Side-chain changes in a minibinder against a Nitrosomonas halophila phospholipid transport protein

A phenylalanine on a loop marks one end of the binding site on the target, the phospholipid transport system transporter-binding protein of Nitrosomonas halophila. Beside it lies a helical surface of nonpolar residues and serines, bordered by charged side chains. The binder is an 84-residue helical miniprotein that meets this surface with its first and third helices.

Target sequence: MTDGLENSVSVADDQLIVDGPILFENVMRVMQAGVVRIGGRRLEVDFTHVTEVDSSAVSMLLEWLRTAQAKGCQLRLVNLPENLRSLIKLYDVVDLLPLDDRNPS

Starting binder: MDFEEAFEALQDAVSNKASAKEIIKAAENLLEAVKTSGDRSYRVMSLIFIEAIIKKYVDDDGREELKEIVKEIKKIDKERRKAQ

Structure prediction before any mutation:
Amino acid sequence: MTDGLENSVSVADDQLIVDGPILFENVMRVMQAGVVRIGGRRLEVDFTHVTEVDSSAVSMLLEWLRTAQAKGCQLRLVNLPENLRSLIKLYDVVDLLPLDDRNPS
Amino acid sequence: MDFEEAFEALQDAVSNKASAKEIIKAAENLLEAVKTSGDRSYRVMSLIFIEAIIKKYVDDDGREELKEIVKEIKKIDKERRKAQ
């Protein structure tokens, strides 16, 4: 019955779910929420529920990456909305961000 | 002042609804950090935030000062892309 399974709560604690819009009016609040979560070995940020962004979201991603690198935290960004991916390309920072897809389609 | 300090100061100034003078000073410190760093992300982060502030927040004098700072960061970005 007992199999020595290690159901680690820490795996669940290594995720940040972002919801709502990411626009200049609120980006500093969203940015701070992520910064306080960056401190462990890794953090996965899930954008599934984000549907509206402007260019400030790109600056937020870069700040999170800078913070993660400073603290030795492995940052993963998953489920990025298409319009955020377009902004990342527009600012020519695809190569700077840890996007989920290692193979270009 | 390094980039981390300068960028945090700009964020704080916007969050606290600081005067145009304080926002301009923070943006000037960002420009100096951009001049001393080869990291392109600093240029992008600075441009995005300063341009958003210009669009939404500052009076005529502050707007013109911030536009000059944006112009200088764009010039640095163009020069460094050519050098690479």
């Amino acid at each position: 019955m007992t199999d020595g399974l290690e159901n680690s709560v820490s795996v669940a604690d290594d995720q940040l779910i972002v919801d709502g819009p990411i626009l200049f009016e609120n980006v500093m609040r969203v940015m701070q929420a992520g910064v306080v979560r960056i401190g462990g070995r890794r953090l996965e940020v899930d954008f599934t529920h984000v549907t509206e962004v402007d260019s400030s979201a790109v600056s937020m991603l870069l700040e999170w990456l800078r913070t993660a690198q400073a603290k030795g935290c492995q940052l993963r960004l998953v489920n990025l909305p298409e319009n955020l991916r377009s902004l990342i390309k527009l600012y020519d920072v695809v190569d700077l961000l840890p996007l989920d897809d290692r193979n270009p389609s | 002042m390094d980039f981390e300090e300068a960028f945090e100061a700009l964020q704080d100034a916007v969050s606290n609804k600081a005067s145009a003078k304080e926002i301009i000073k923070a943006a000037e410190n960002l420009l100096e950090a951009v001049k001393t760093s080869g990291d392109r992300s600093y240029r992008v982060m600075s441009l995005i935030f300063i341009e958003a502030i210009i669009k939404k927040y500052v009076d005529d004098d502050g707007r013109e000062e911030l536009k000059e700072i944006v112009k200088e960061i764009k010039k640095i970005d163009k020069e460094r892309r050519k050098a690479q």

All structures and outcomes here are computed predictions, not laboratory measurements. Each variant is built on and compared with the template, the best design up to that point. Every change is made in the binder.

1. The binder bearing Q11L, V14T, F49L and I53Y is predicted to hold the target less well than the template. In helix 3, F49 spans target F24, V27, M28, M31 and S59, whereas L49 reaches only F24. Binder positions 11 and 14 both leave target M28, for M31 and F24 respectively, and Y53 stays against F24. Uncovering M28 plausibly costs nonpolar contact, though no single change can be blamed.

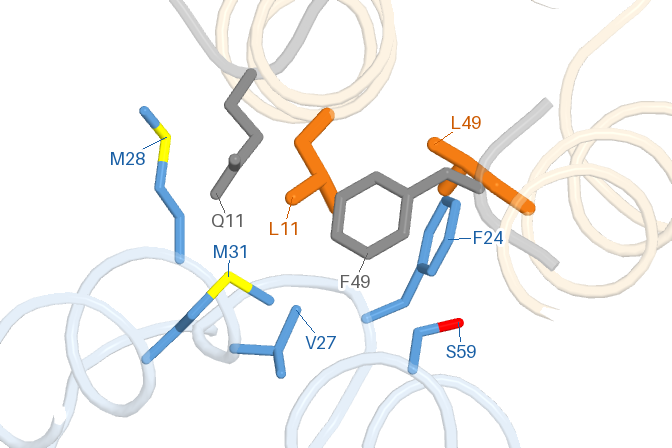
F49L and Q11L near target F24, V27, M28, M31 and S59, with old side chains in gray, new ones in orange and target residues in blue. Only one of the repeated predictions is pictured each time, with dashes for its possible hydrogen bonds; a bond that most other predictions lack is treated as absent in the text.

2. The predicted effect of S41V is much weaker binding. Serine and valine at this helix 3 position both rest against target L62. Elsewhere, binder F49 loses target V27 and binder K56 gains target F24. These small shifts do not explain so large a drop.

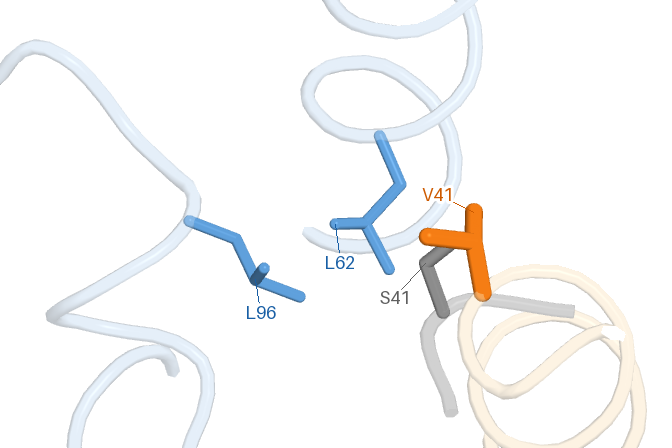
S41V beside target L62 and L96.

3. Bearing the M45L substitution, the binder is predicted to bind less strongly. M45, in helix 3, lies across target S59, L62 and E63, and the shorter, branched leucine misses S59. Binder S41, V44 and F49 also lose touch with target L62, Y91 and V27 respectively, suggesting a looser fit of the helix in this setting.

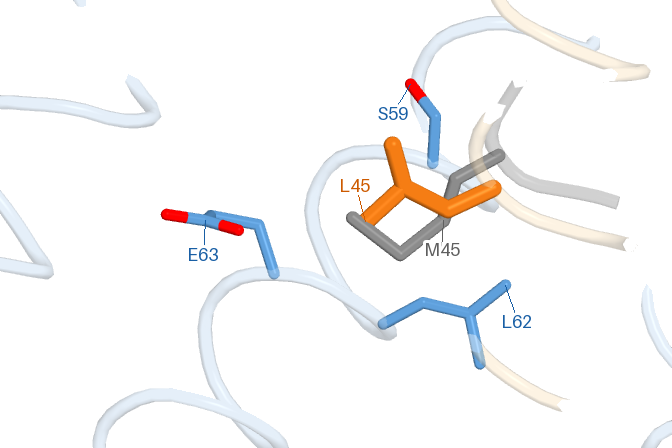
M45L beside target S59, L62 and E63.

4. The binder bearing E4S and M45L is predicted to hold the target better, and becomes the template. In helix 1, the salt bridge from E4 to target R66 gives way to a hydrogen bond from S4, and binder F3 settles against that arginine. L45 now reaches target S59 as well as L62 and E63. Only E4S separates this variant from variant 3, so it accounts for the gain alongside L45, perhaps because the small serine lets the helices seat more closely.

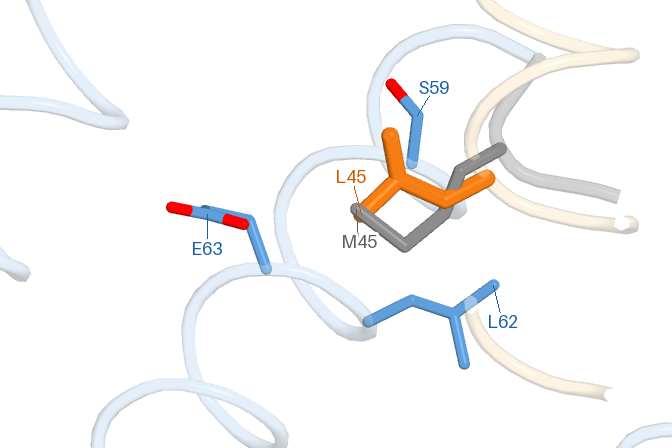
M45L with target S59, L62 and E63.

5. The expected effect of I48W and I53L is much weaker binding. In the template, binder I48 sits among target S55, V58, S59 and Y91, and binder I53 touches target F24. The variant cannot be placed reliably on the target, so its contacts are unknown. Tryptophan may be too bulky for the space at 48, but I53L could also contribute.

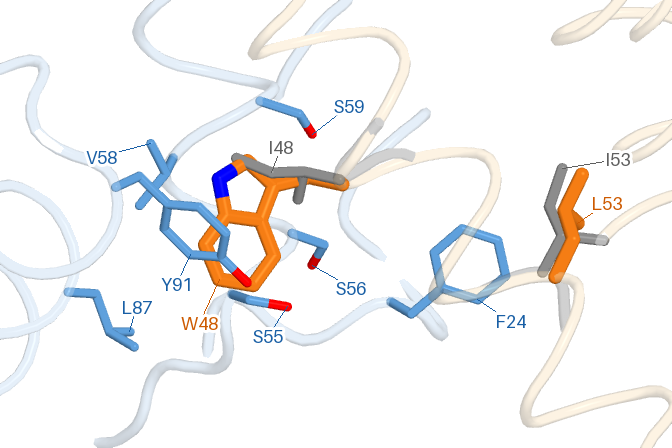
I48W and I53L, laid onto the template's pose, near target F24, S55, V58, S59 and Y91.

6. Bearing the S41V substitution, the binder is now predicted to bind more strongly, and the change is kept. In this template S41 only grazes target L62 and L96, while valine makes firm nonpolar contact with L62. The same change fared very poorly in variant 2, before E4S and M45L. Valine may help here by restoring an L62 contact that the starting serine still made.

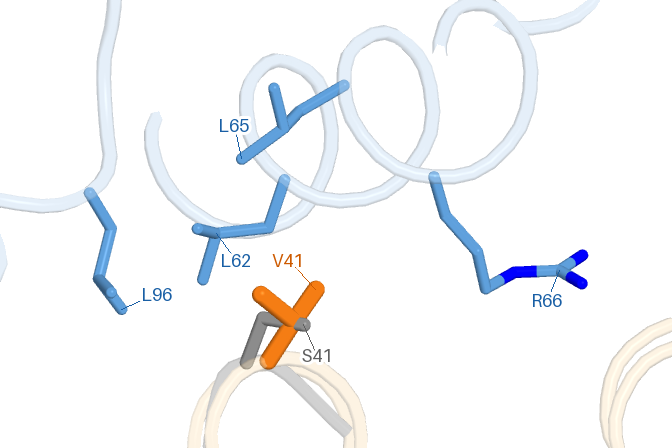
S41V among target L62, L65, R66 and L96.

7. The binder bearing Y42E is predicted to hold the target about as well as the template, which is retained. Binder Y42, in helix 3, lies against target R66. Glutamate forms a salt bridge there instead, and binder V41 also reaches R66. An ion pair at the edge of the site, where water competes for charges, seems to be worth no more than the aromatic contact.

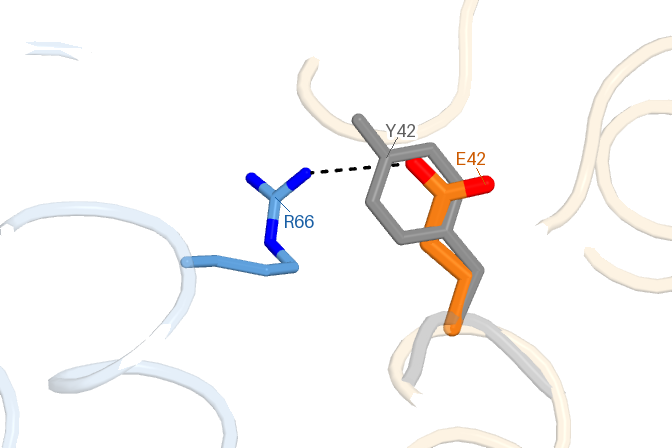
Y42E beside target R66.

8. The computed effect of L45F, I48L, I53M and K56E is much weaker binding. Binder F45 keeps its predecessor's partners and adds a backbone hydrogen bond to target S59. Binder L48 forms one to target S55 but loses S59, and M53 stays on target F24. At binder position 56, a salt bridge with target E25 becomes a close approach of negative charges. Repulsion and altered central packing are both plausible causes.

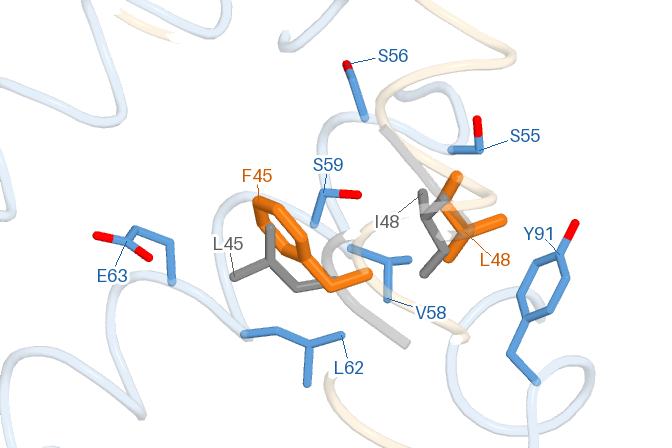
I48L and L45F near target S55, V58, S59, L62, E63 and Y91.

9. Bearing F7R, Q11F, V41M and L45V, the binder is predicted to bind far less strongly. Binder F7 covers target M31 and E63, whereas R7 only forms a salt bridge with E63. The short V45 keeps target L62 but loses S59 and E63, and binder F3 and S4 leave target R66. Binder F11 adds target F24, M41 adds R66, and further salt bridges appear, but these apparently cannot replace the lost packing.

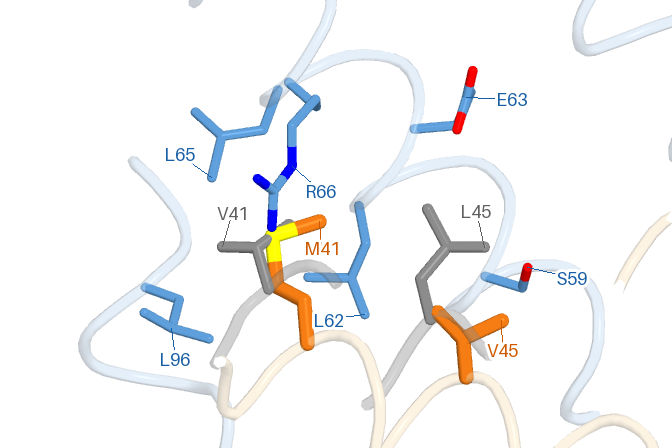
V41M and L45V near target S59, L62, E63 and R66.

10. The binder bearing S15A and Y42E is predicted to hold the target about as well as the template, and neither change is kept. Binder position 15 only brushes target M28, as serine or alanine. E42 this time scarcely reaches target R66, yet the outcome matches variant 7, suggesting that the salt bridge seen there adds little.

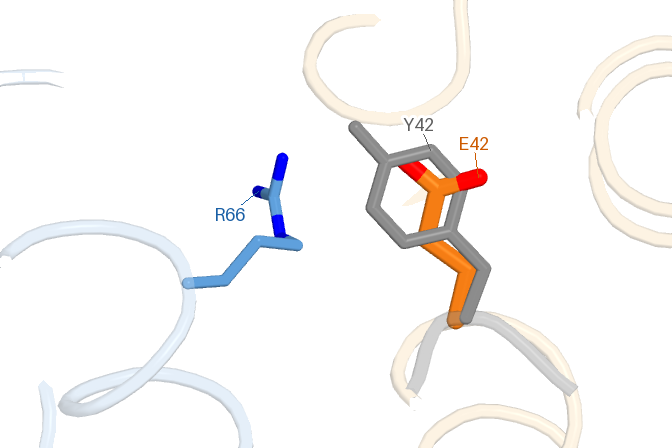
Y42E and target R66.

11. The expected effect of L45I, I48L, F49A and E51A is much weaker binding. In the template, binder L45, I48 and F49 form a nonpolar ridge running from target L62 past S59 to F24 and M28, while binder E51 skims target Y91. No dependable binding position emerges for the variant. Reshaping the ridge while removing its aromatic ring probably spoils the fit, though the individual effects cannot be separated.

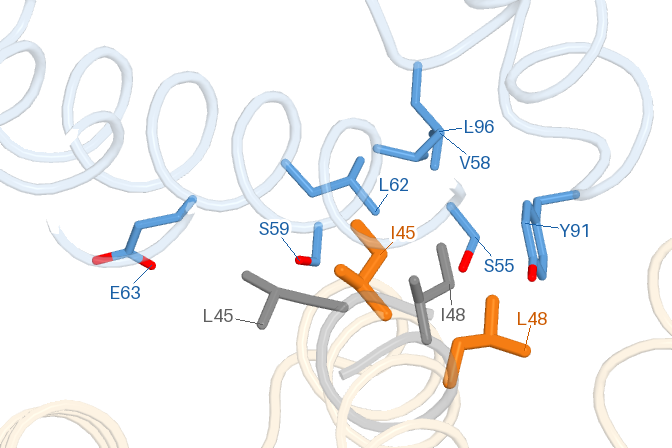
I48L and L45I, laid onto the template's pose, near target S55, V58, S59, L62 and Y91.

12. Bearing F7L, V44K, E51W and A52P, the binder is predicted to bind far less strongly. It shifts on the target, with binder L7 meeting target M28 instead of M31 and E63. Neither K44 nor W51 finds a stable partner, leaving behind target L62, V93 and Y91, and P52 leaves target F24. Lysine is a poor match for a nonpolar patch, and proline can distort a helix, so either might drive the shift.

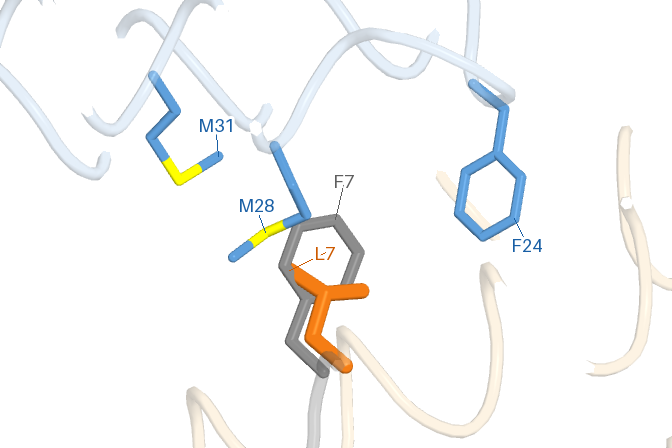
F7L near target F24, M28 and M31, with the old binder laid onto the new pose.

13. The binder bearing R40Y and A52I is predicted to hold the target much less well. In the template, binder R40 donates a hydrogen bond to the backbone of target D92, and binder A52 lies against target F24. The variant's placement is too uncertain to give contacts. Tyrosine may fail to reproduce the arginine's bond, and isoleucine may crowd F24.

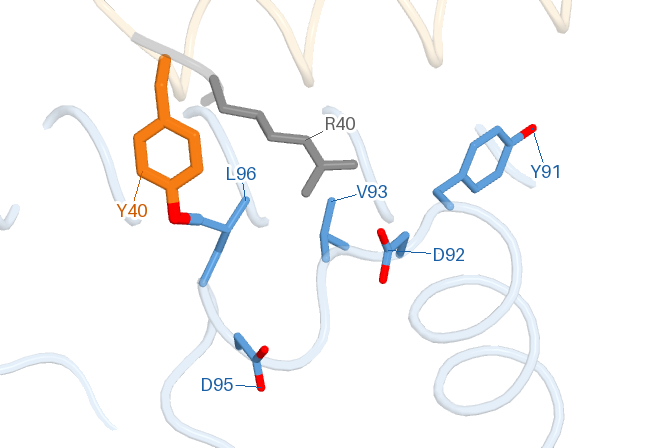
R40Y near target Y91, D92, V93 and D95.

14. The predicted effect of A52S, I54V, Y57M and V58P is stronger binding, and all are carried forward. Binder S52 remains against target F24, as alanine was. Binder position 54, in helix 3, and positions 57 and 58, in the following loop, make no lasting target contact before or after. Binder L47 newly meets target Y91. The contacts explain little of the gain, which might come from a subtle resetting of the helix.

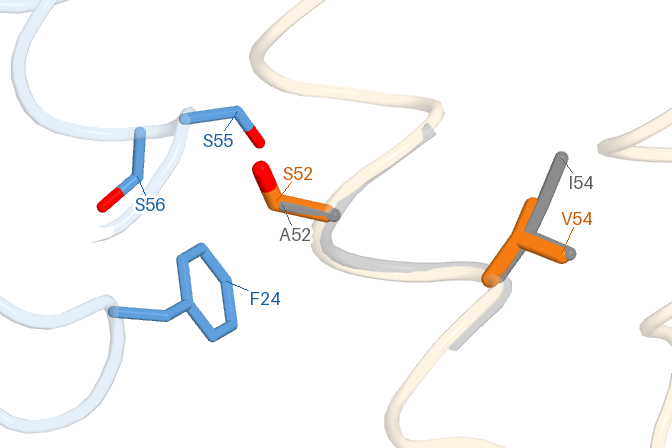
A52S and I54V near target F24, S55 and S56.

15. Bearing I48A, E51L, S52A and I53K, the binder is predicted to bind far less strongly. Binder A48 keeps the isoleucine's neighbors but offers them much less nonpolar surface. L51 cannot make the hydrogen bond that binder E51 forms with target Y91, and binder R40 loses its bond to the Y91 backbone. A52 and K53 still touch target F24. New backbone hydrogen bonds from binder positions 48 and 52 to target S55 apparently do not compensate.

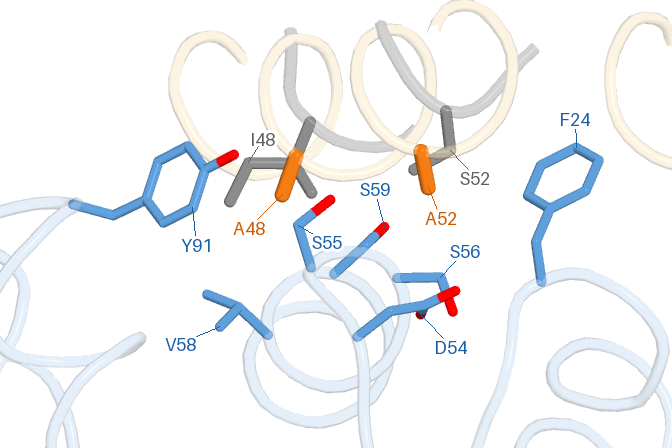
I48A and S52A near target F24, S55, S56, V58, S59 and Y91.

16. The binder bearing I48M is predicted to hold the target much less well, and it takes up no trustworthy position on the site. This change isolates position 48. Methionine is nonpolar and similar in size to isoleucine, so the space among target S55, V58, S59 and Y91 seems to select for shape. The poor results of variants containing tryptophan, leucine or alanine here fit that reading.

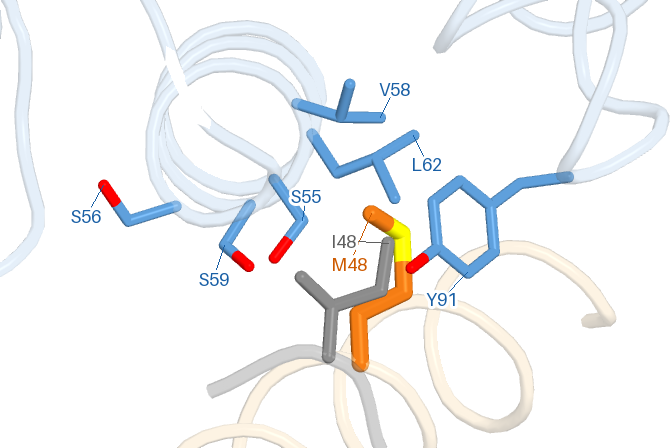
I48M among target S55, S56, V58, S59, L62 and Y91.

17. The expected effect of E8A and V44A is essentially unchanged binding, so the template stands. Binder position 8 has no regular target partner either way. A44 only brushes target L62 and V93, which valine contacts firmly. Binder V41 moves from target L62 to L65 and L96, and binder R40 trades its bond to the target Y91 backbone for a salt bridge with D95. These adjustments may offset the smaller side chain.

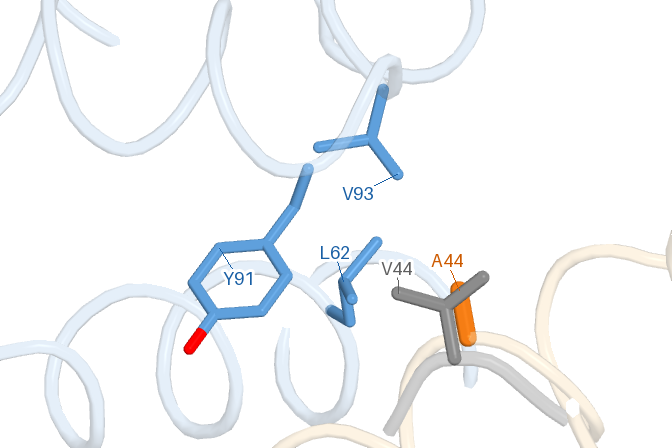
V44A beside target L62, Y91 and V93.

The best design overall is variant 14, which carries E4S, S41V, M45L, A52S, I54V, Y57M and V58P. It is predicted to bind far better than the starting design, and its interface is modelled with confidence.

Final binder: MDFSEAFEALQDAVSNKASAKEIIKAAENLLEAVKTSGDRVYRVLSLIFIESIVKKMPDDDGREELKEIVKEIKKIDKERRKAQ

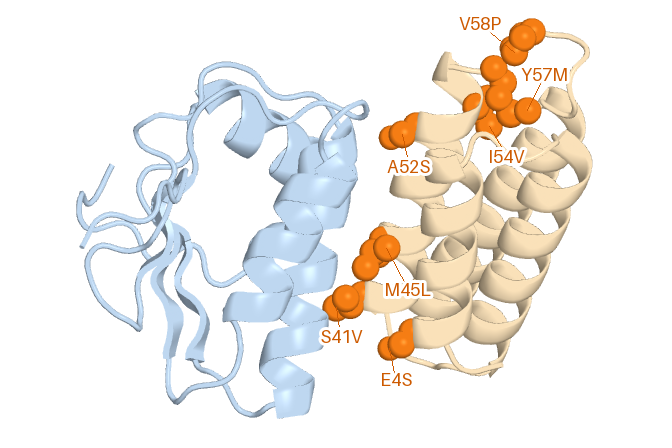
The final complex, with the target in pale blue, the binder in pale orange and side chains that differ from the start as orange spheres.

For this target, the predictions favor a nonpolar ridge on binder helix 3. The clearest preference is for isoleucine at 48, among target S55, V58, S59 and Y91. Beside it, the best design places leucine at 45 over target S59, L62 and E63, phenylalanine at 49 against target F24 and M28, and a small residue at 52 next to F24. Helix 1 adds F7 over target M31 and E63. Serine at binder position 4, facing target R66, is favored alongside L45, and valine at 41, against target L62, helps only in the template that has both.

At the rim, the predictions support keeping binder R40 and E51, which hydrogen-bond to the backbone of target Y91 and D92 and to Y91 respectively, although neither was changed alone. Binder positions 8, 15, 42 and 44 tolerate some variation, and a salt bridge to target R66 brings no evident advantage. Replacing I48 is the change most clearly to avoid. Combined changes also argue, less directly, against shrinking F49, placing a charge at 7 or 44, putting proline or a larger side chain at 52, and bringing a negative charge at 56 close to target E25.